User: A loop tryptophan marks one side of a site on a SLOG family protein from an unclassified Cyanobium. What does a minibinder need to fit there?

Target: MASDPGCDVAPDGPSYAPHPVVVVACGGRELAWEPSAVRTALLEAVSCRWVLTLFHGGARGADQLVECQAQALGWPVRQRRAEWSRLGMAARPIRNQAMLEEAGGLAHRNGAELLLLAFPGGAGTASCIREAR

Starting binder, 92 residues: NDADAADAGAEELASGEDEDYRLVVLRRREGDRAYFTIRVRDRRSGDVVAEFISESSDPNLSEEVLKNMLTNLAMQTPDARVRRAIREMRRR

This is the structural model for those sequences.
């Protein structure tokens, strides 16, 4: 089998099924990176694996930038918002735990790696990292 | 079947077909989200042979983004005949 895996294969070239990855992205609500920098960080993080799904929290800043760039790349995207009106201050940790459980289950069922990608940011980023453990 | 029930309320945005396969692109809106589905069926058996599902806050789907989604679906599709059909329909 010749094609154990660099990223060098052209999009329509001879292909085998690449190793899938499930991505969970998080970061600050004030992130203002250029769109191309976000796209580059996404591509470097997945390193030519196929993105089975990218999850994010649906907040402003990093989450919006990530959704925009992942959608432009044609990746499947899923948003999981915190339910602030129902859960108050517990909403973000509960959402983060549920999202990581969902992403991990998807990765397990599909033989995919689970990748946590944390962009710079405030308290939301810290919470996402803690729940990943 | 349960996949067909999930299409209730969906709008067909595009479709393509050859002698073996039919591909549809669907959008369902729920609240402030859009759900895009690309589904490929074998015309003889009726079976779904490839499927791509994504969410967005933007209900619009540009041709460029759709082509990227089809590229990703093809790369994830192990059957070479289905992959070729997806790639051909992308070119339309």
């Amino acid at each position: 089998m010749a094609s154990d895996p660099g990223c060098d294969v052209a999009p329509d070239g001879p292909s085998y099924a690449p190793h899938p990855v499930v991505v969970v992205a998080c970061g600050g609500r004030e992130l203002a990176w250029e769109p191309s920098a976000v796209r580059t960080a996404l591509l470097e993080a997945v390193s030519c694996r196929w993105v089975l799904t990218l999850f994010h929290g649906g907040a402003r800043g990093a989450d919006q930038l990530v959704e925009c760039q992942a959608q432009a790349l044609g990746w499947p995207v899923r948003q999981r918002r915190a339910e602030w009106s129902r859960l108050g201050m517990a909403a973000r940790p509960i959402r983060n735990q549920a999202m990581l459980e969902e992403a991990g289950g998807l990765a397990h069922r599909n033989g995919a790696e689970l990748l946590l990608l944390a962009f710079p940011g405030g308290a939301g980023t810290a919470s996402c990292i803690r729940e990943a453990r | 079947n349960d996949a067909d029930a999930a299409d209730a309320g969906a709008e067909e945005l595009a479709s393509g077909e050859d002698e073996d396969y039919r591909l549809v692109v669907l959008r369902r809106r729920e609240g402030d989200r859009a759900y895009f589905t690309i589904r490929v069926r074998d015309r003889r058996s009726g079976d779904v042979v490839a499927e791509f599902i994504s969410e967005s806050s933007d209900p619009n789907l540009s041709e460029e983004v759709l082509k990227n989604m089809l590229t990703n679906l093809a790369m994830q599709t192990p059957d070479a005949r289905v992959r070729r059909a997806i790639r051909e329909m992308r070119r339309r």

Expert: Every structure and binding effect here is a computed estimate, plausible but unmeasured. Binder strand 4 runs along target Pro76 to Arg80, with the binder's Glu55 pairing backbone to backbone with target Val77. Binder helix 2 covers target Gln71 to Gly74 and reaches that tryptophan, Trp50. Each round mutates the incumbent, the best binder so far, and is compared with it.

User: What do D32Q and N72W do?

Expert: Computed binding goes down. The binder's loop residue Asp32 gives up its salt bridge to target Arg81. On helix 2, Trp72 trades asparagine's hydrogen bonds to the backbone of target Leu73 and Gly74 for one to Val51 and packing around Trp50 and Trp75. The added surface apparently fails to repay the lost polar contacts.

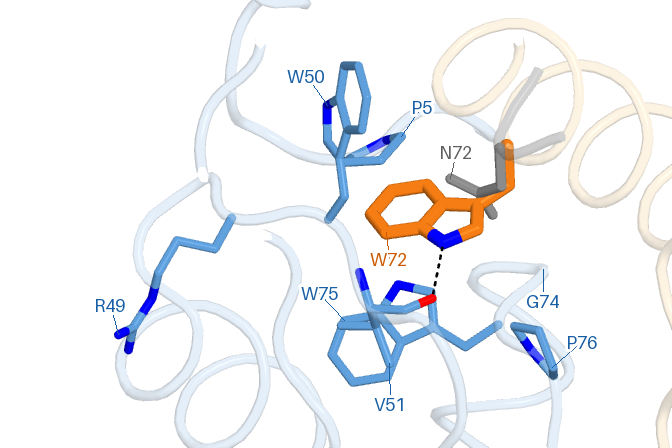
N72W near target Trp50 and Trp75, with the old side chain gray, the new one orange and target residues blue. Here and below, any dashes link polar atoms that lie close in one sampled model; the text follows the consensus of the predictions, so the two can differ.

User: And D32N, I53R and R90Q?

Expert: The predicted loss is large, with no reliable placement of the binder. Its Asn32 lacks the charge that paired with target Arg81, and Arg53 on strand 4 might repel target Arg78. Binder Arg90 has no lasting contact to lose.

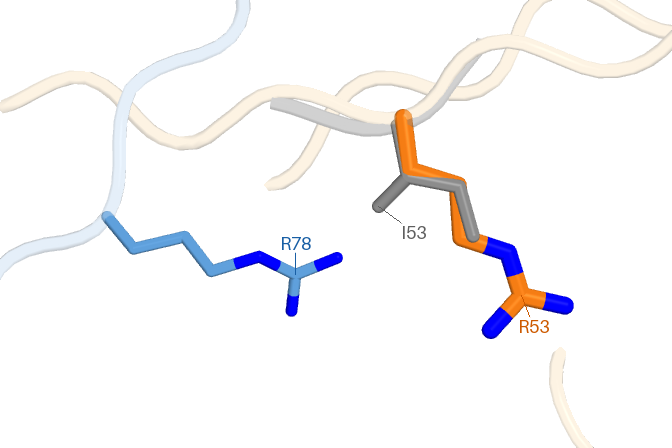
I53R beside target Arg78, overlaid on the incumbent's pose.

User: How about R33K, S57K and N68I?

Expert: This ranks far worse, and its docking is uncertain. In the incumbent, Arg33 and Ser57 both engage target Glu67, while Asn68 hydrogen bonds to the backbone of target Ala72. Isoleucine's side chain cannot make that bond, though any of these mutations could be responsible.

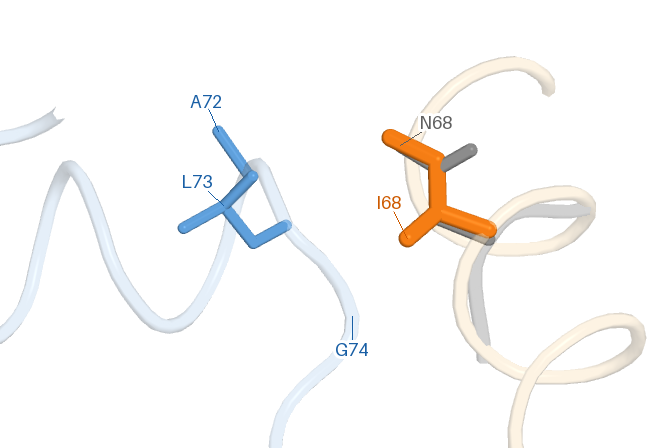
N68I near target Ala72 and Leu73, overlaid on the incumbent's pose.

User: What happens with F52D and N72G?

Expert: Predicted binding is much weaker. Binder Phe52 lies against target Gly74 and Pro76, whereas aspartate forms a salt bridge with target Arg78. Glycine removes the hydrogen-bonding amide of binder Asn72. The binder shifts and sheds other contacts, suggesting that a new charge pair is a poor substitute for this close fit.

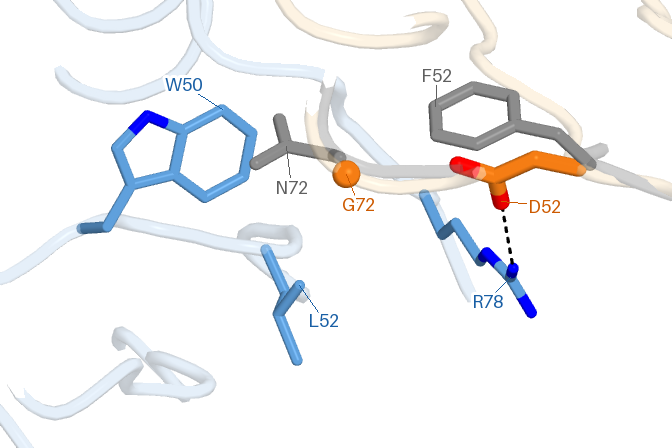
F52D and N72G with target Trp50, Leu52 and Arg78, the old binder overlaid on the new pose.

User: What about F52Y, T71S and D79S?

Expert: Computed binding falls steeply, leaving no dependable pose. Binder Thr71 and Asp79 have no steady target partners, and tyrosine retains the ring that meets target Pro76, so the contacts do not explain this result.

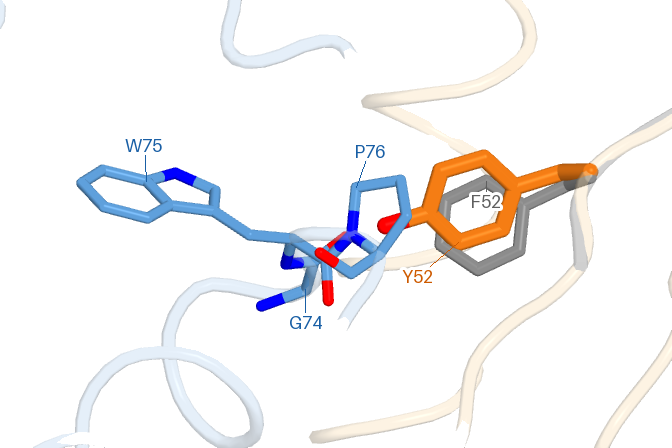
F52Y by target Gly74, Trp75 and Pro76, overlaid on the incumbent's pose.

User: And T71L with N72M?

Expert: The pair is expected to reduce affinity greatly. The resulting placement is doubtful, but methionine cannot reproduce the hydrogen bonds from binder Asn72 to the backbone of target Leu73 and Gly74. This stretch of helix 2 may need polarity more than extra hydrophobic surface.

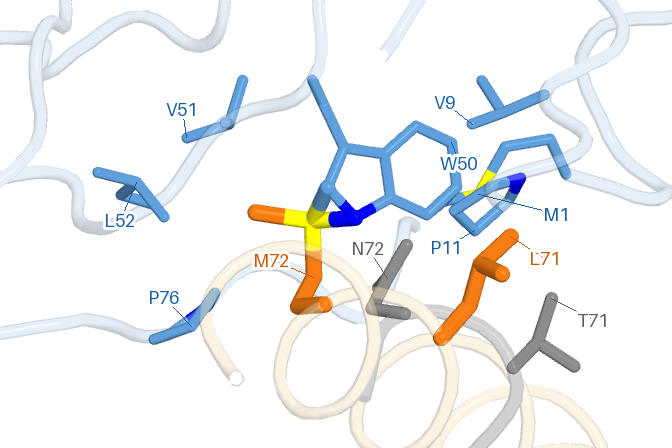
N72M and T71L with target Trp50, Val51 and Leu52.

User: What follows from N68Y and R90W?

Expert: A large predicted loss follows. The binder adopts a different pose, with Tyr68 against target Leu116 and Ile129, whereas Asn68 contacts target Ala72 and Leu73. The ring may be too bulky for the original spot. Binder position 90 stays unengaged.

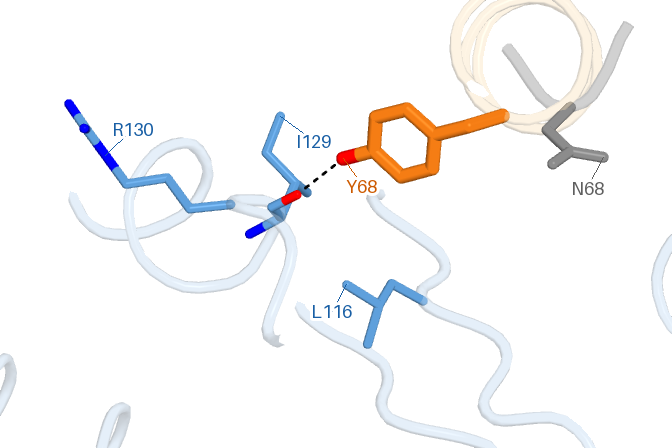
N68Y with target Leu116 and Ile129, the old binder overlaid on the new pose.

User: How do R33E, D58E and M75Q fare?

Expert: They rank far worse, without a convincing complex. Reversing the charge of binder Arg33 probably turns attraction to target Glu67 into repulsion. Glutamine also offers target Trp50 a more polar partner than binder Met75, while binder Asp58 only grazes target Gln71.

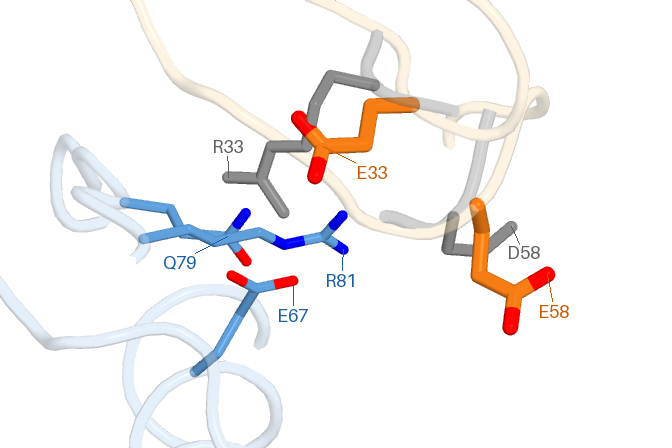
R33E and D58E near target Glu67, Gln79 and Arg81, overlaid on the incumbent's pose.

User: What about S54Y and Q76E?

Expert: Predicted binding is far weaker, and the pose is unresolved. The binder's small Ser54 nestles against target Pro76 and bonds to the Val77 backbone, where tyrosine likely lacks room. Glutamate also cannot donate the hydrogen bond that binder Gln76 offers the backbone of target Val51.

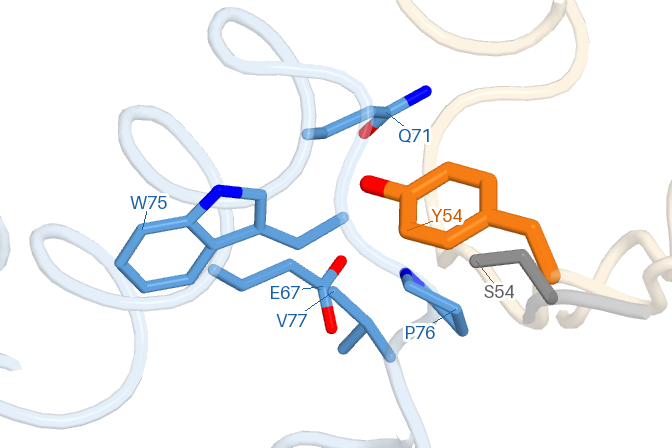
S54Y near target Pro76 and Val77, overlaid on the incumbent's pose.

User: And I53V, N68P and R87K?

Expert: Computed binding drops sharply, with no trustworthy docking. Proline removes the bond from binder Asn68 to target Ala72 and may distort helix 2. It is the likeliest cause, since binder Ile53 and Arg87 have little or no target contact.

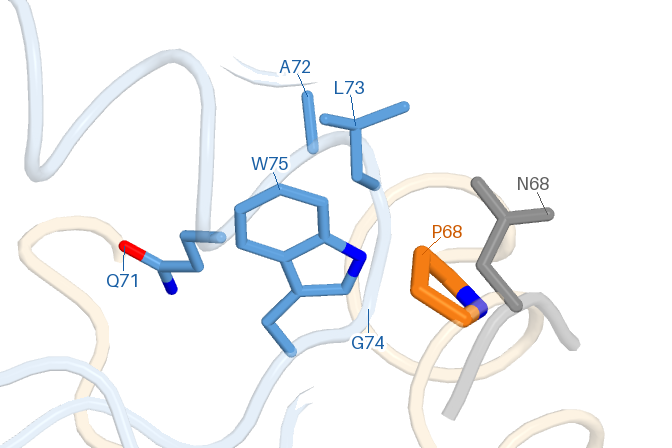
N68P near target Ala72 and Leu73, overlaid on the incumbent's pose.

User: What do I53M, D58N and M75R do?

Expert: They give a predicted gain, and this becomes the incumbent. On helix 2, Arg75 keeps methionine's contact with target Trp50, adds packing against Pro14 and pairs its backbone with that of Ala17. Arginine's long, flat-tipped side chain may suit the tryptophan ring. Binder Met53 only brushes target Pro76 and binder Asn58 has no steady partner, but no mutation is tested alone.

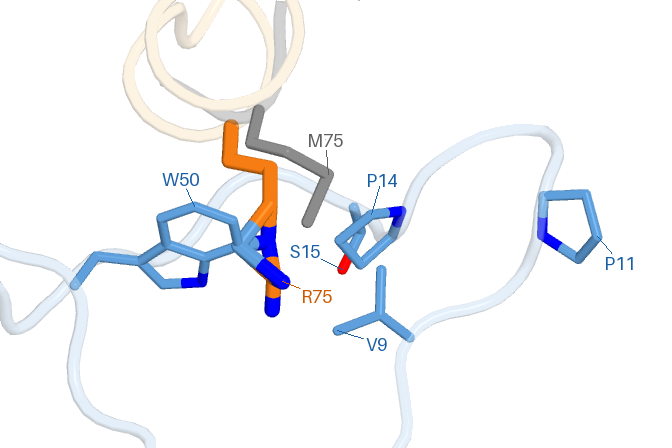
M75R with target Pro14 and Trp50.

User: How about E55D and S56V?

Expert: The design ranks much worse and cannot be placed reliably. On strand 4, Glu55 reaches target Arg80 for a salt bridge and bonds to the Gln79 backbone, and aspartate may fall short of both. Valine lacks the hydroxyl that binder Ser56 offers target Gln71.

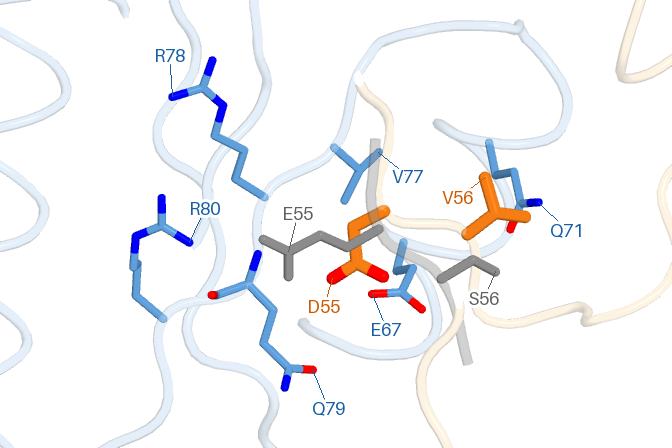
E55D and S56V near target Gln71 and Arg80, overlaid on the incumbent's pose.

User: What happens with F52Y, M53I and R75M?

Expert: Predicted binding is essentially unchanged, so the incumbent stays. Binder Tyr52 still rests on target Pro76 and bonds to the backbone of Gly74 and Trp75, so tyrosine is tolerated in this setting. Binder Ile53 remains peripheral. The restored Met75 keeps both target Trp50 and the backbone bond to Ala17, suggesting that neither contact requires arginine.

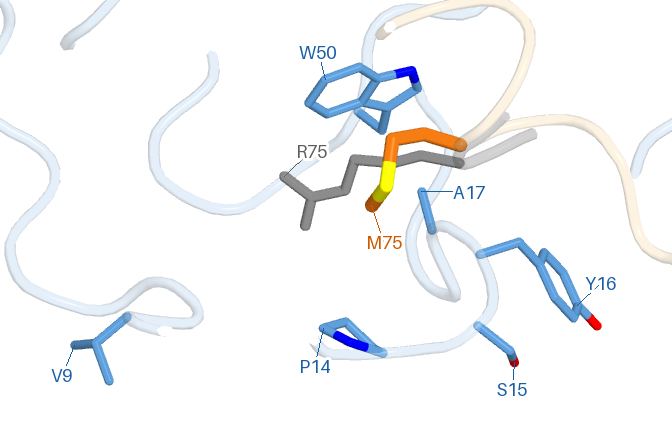
R75M with target Ala17 and Trp50.

User: And F36H with V65T?

Expert: Computed binding goes up, and both mutations are carried forward. His36 on binder strand 3 skims target Gln71 and Thr65 on helix 2 presses against it, just as their predecessors do. More polar neighbors may suit that glutamine's amide. Packing also appears elsewhere, including binder Arg33 against target Arg81 and binder Phe52 against target Gly74, so the seating may improve overall.

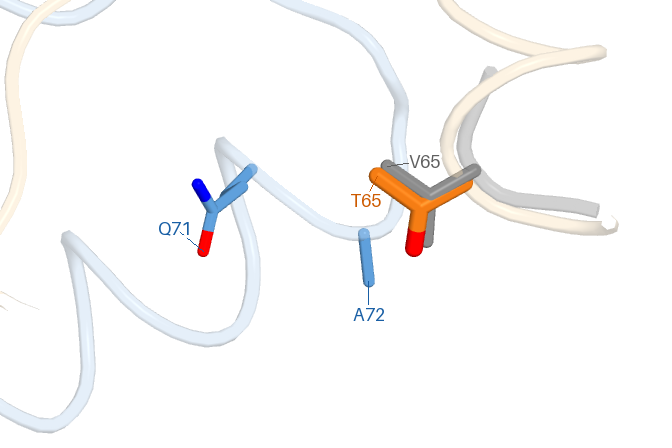
V65T with target Gln71 and Ala72.

User: What about S54T and P78S?

Expert: This round brings a large predicted loss. Binder Thr54 keeps serine's contacts and adds hydrogen bonds to target Gln71 and the Trp75 backbone. However, replacing the binder's loop residue Pro78 removes its packing against target Tyr16, and binder Arg33 slips off target Arg81. Those losses may outweigh the extra bonds.

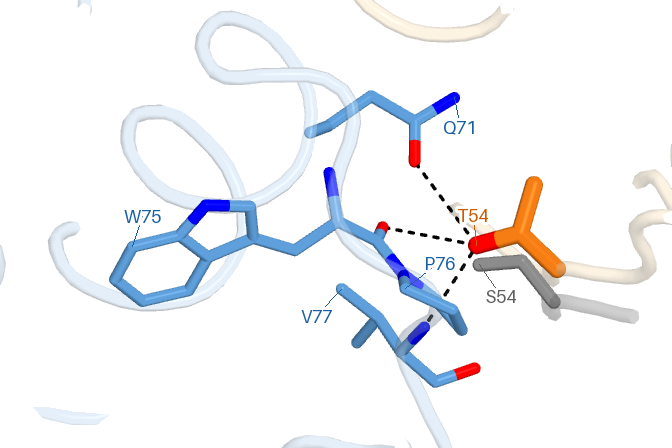
S54T with target Gln71, Trp75, Pro76 and Val77.

User: And S54T with S57A?

Expert: Predicted binding is weaker. Binder Ala57 preserves the backbone bond to target Glu67, and Thr54 again adds a bond to target Trp75, but the packing of binder Arg33 on target Arg81 and binder Phe52 on target Gly74 disappears. Both threonine variants rank worse, hinting that the extra methyl group disturbs a tight fit.

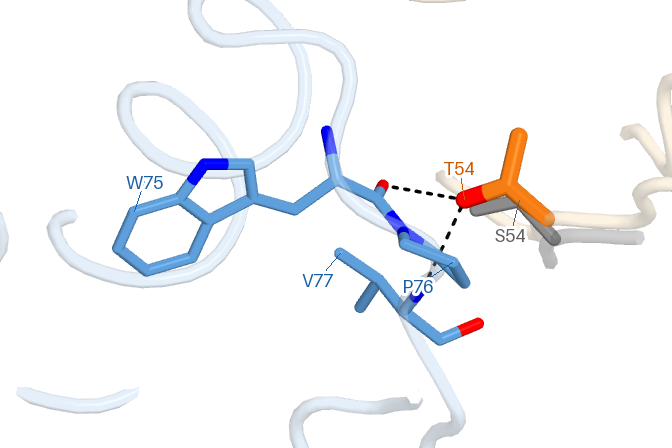
S54T with target Trp75, Pro76 and Val77.

User: What do M53R and R83L do?

Expert: They are expected to reduce affinity substantially, and no clear pose emerges. Arg83 on binder helix 3 lies against target Tyr16, which leucine may not reach. Binder Arg53 again puts positive charge near target Arg78, another possible cause.

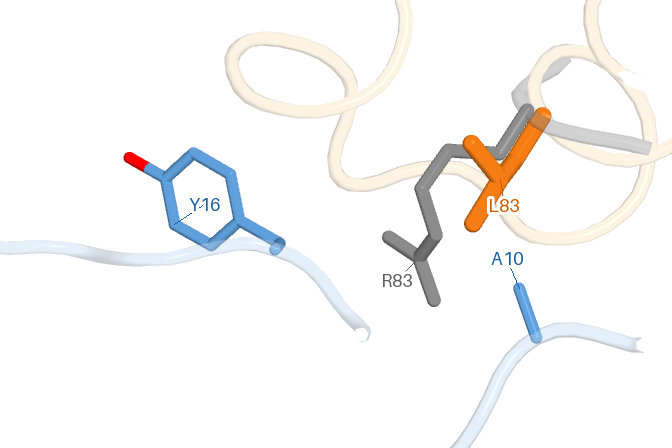
R83L near target Ala10 and Tyr16, overlaid on the incumbent's pose.

User: Which design comes out on top?

Expert: The one carrying F36H, I53M, D58N, V65T and M75R ranks far better than the start, with a confidently predicted interface.

Final binder: NDADAADAGAEELASGEDEDYRLVVLRRREGDRAYHTIRVRDRRSGDVVAEFMSESSNPNLSEETLKNMLTNLARQTPDARVRRAIREMRRR

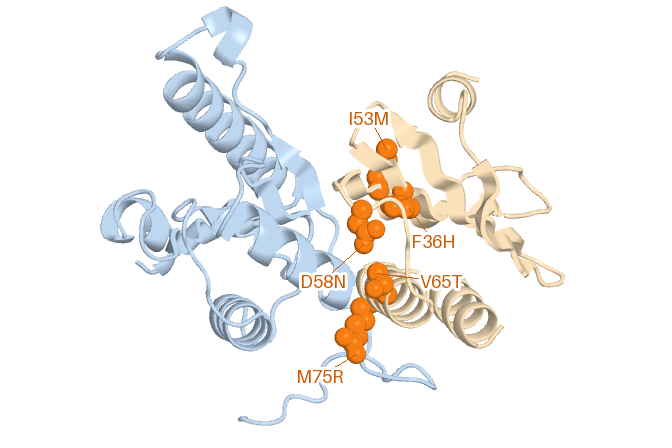
The final complex, with the target pale blue, the binder pale orange and side chains changed from the start as orange spheres.

User: So what does this target want from a binder?

Expert: The predictions favor a close fit to its exposed backbone, though the mutations come in groups and individual roles are inferred. On binder strand 4, that means an aromatic ring at 52 and a small serine at 54 against target Pro76, a glutamate at 55 long enough to reach target Arg80, and a serine at 56 for target Gln71.

On binder helix 2, they favor asparagines at 68 and 72 for the backbone of target Ala72 to Gly74, a long arginine or methionine at 75 against target Trp50, and glutamine at 76 for target Val51. Around the rim, the best design pairs its Asp32 with target Arg81, sets its polar His36 and Thr65 near target Gln71, and rests its Pro78 and Arg83 on target Tyr16.

The predictions argue against extra bulk at binder position 54, arginine at 53, an acid at 33 or 52, and replacing either interface asparagine. New contacts do not appear to pay when they cost the existing fit.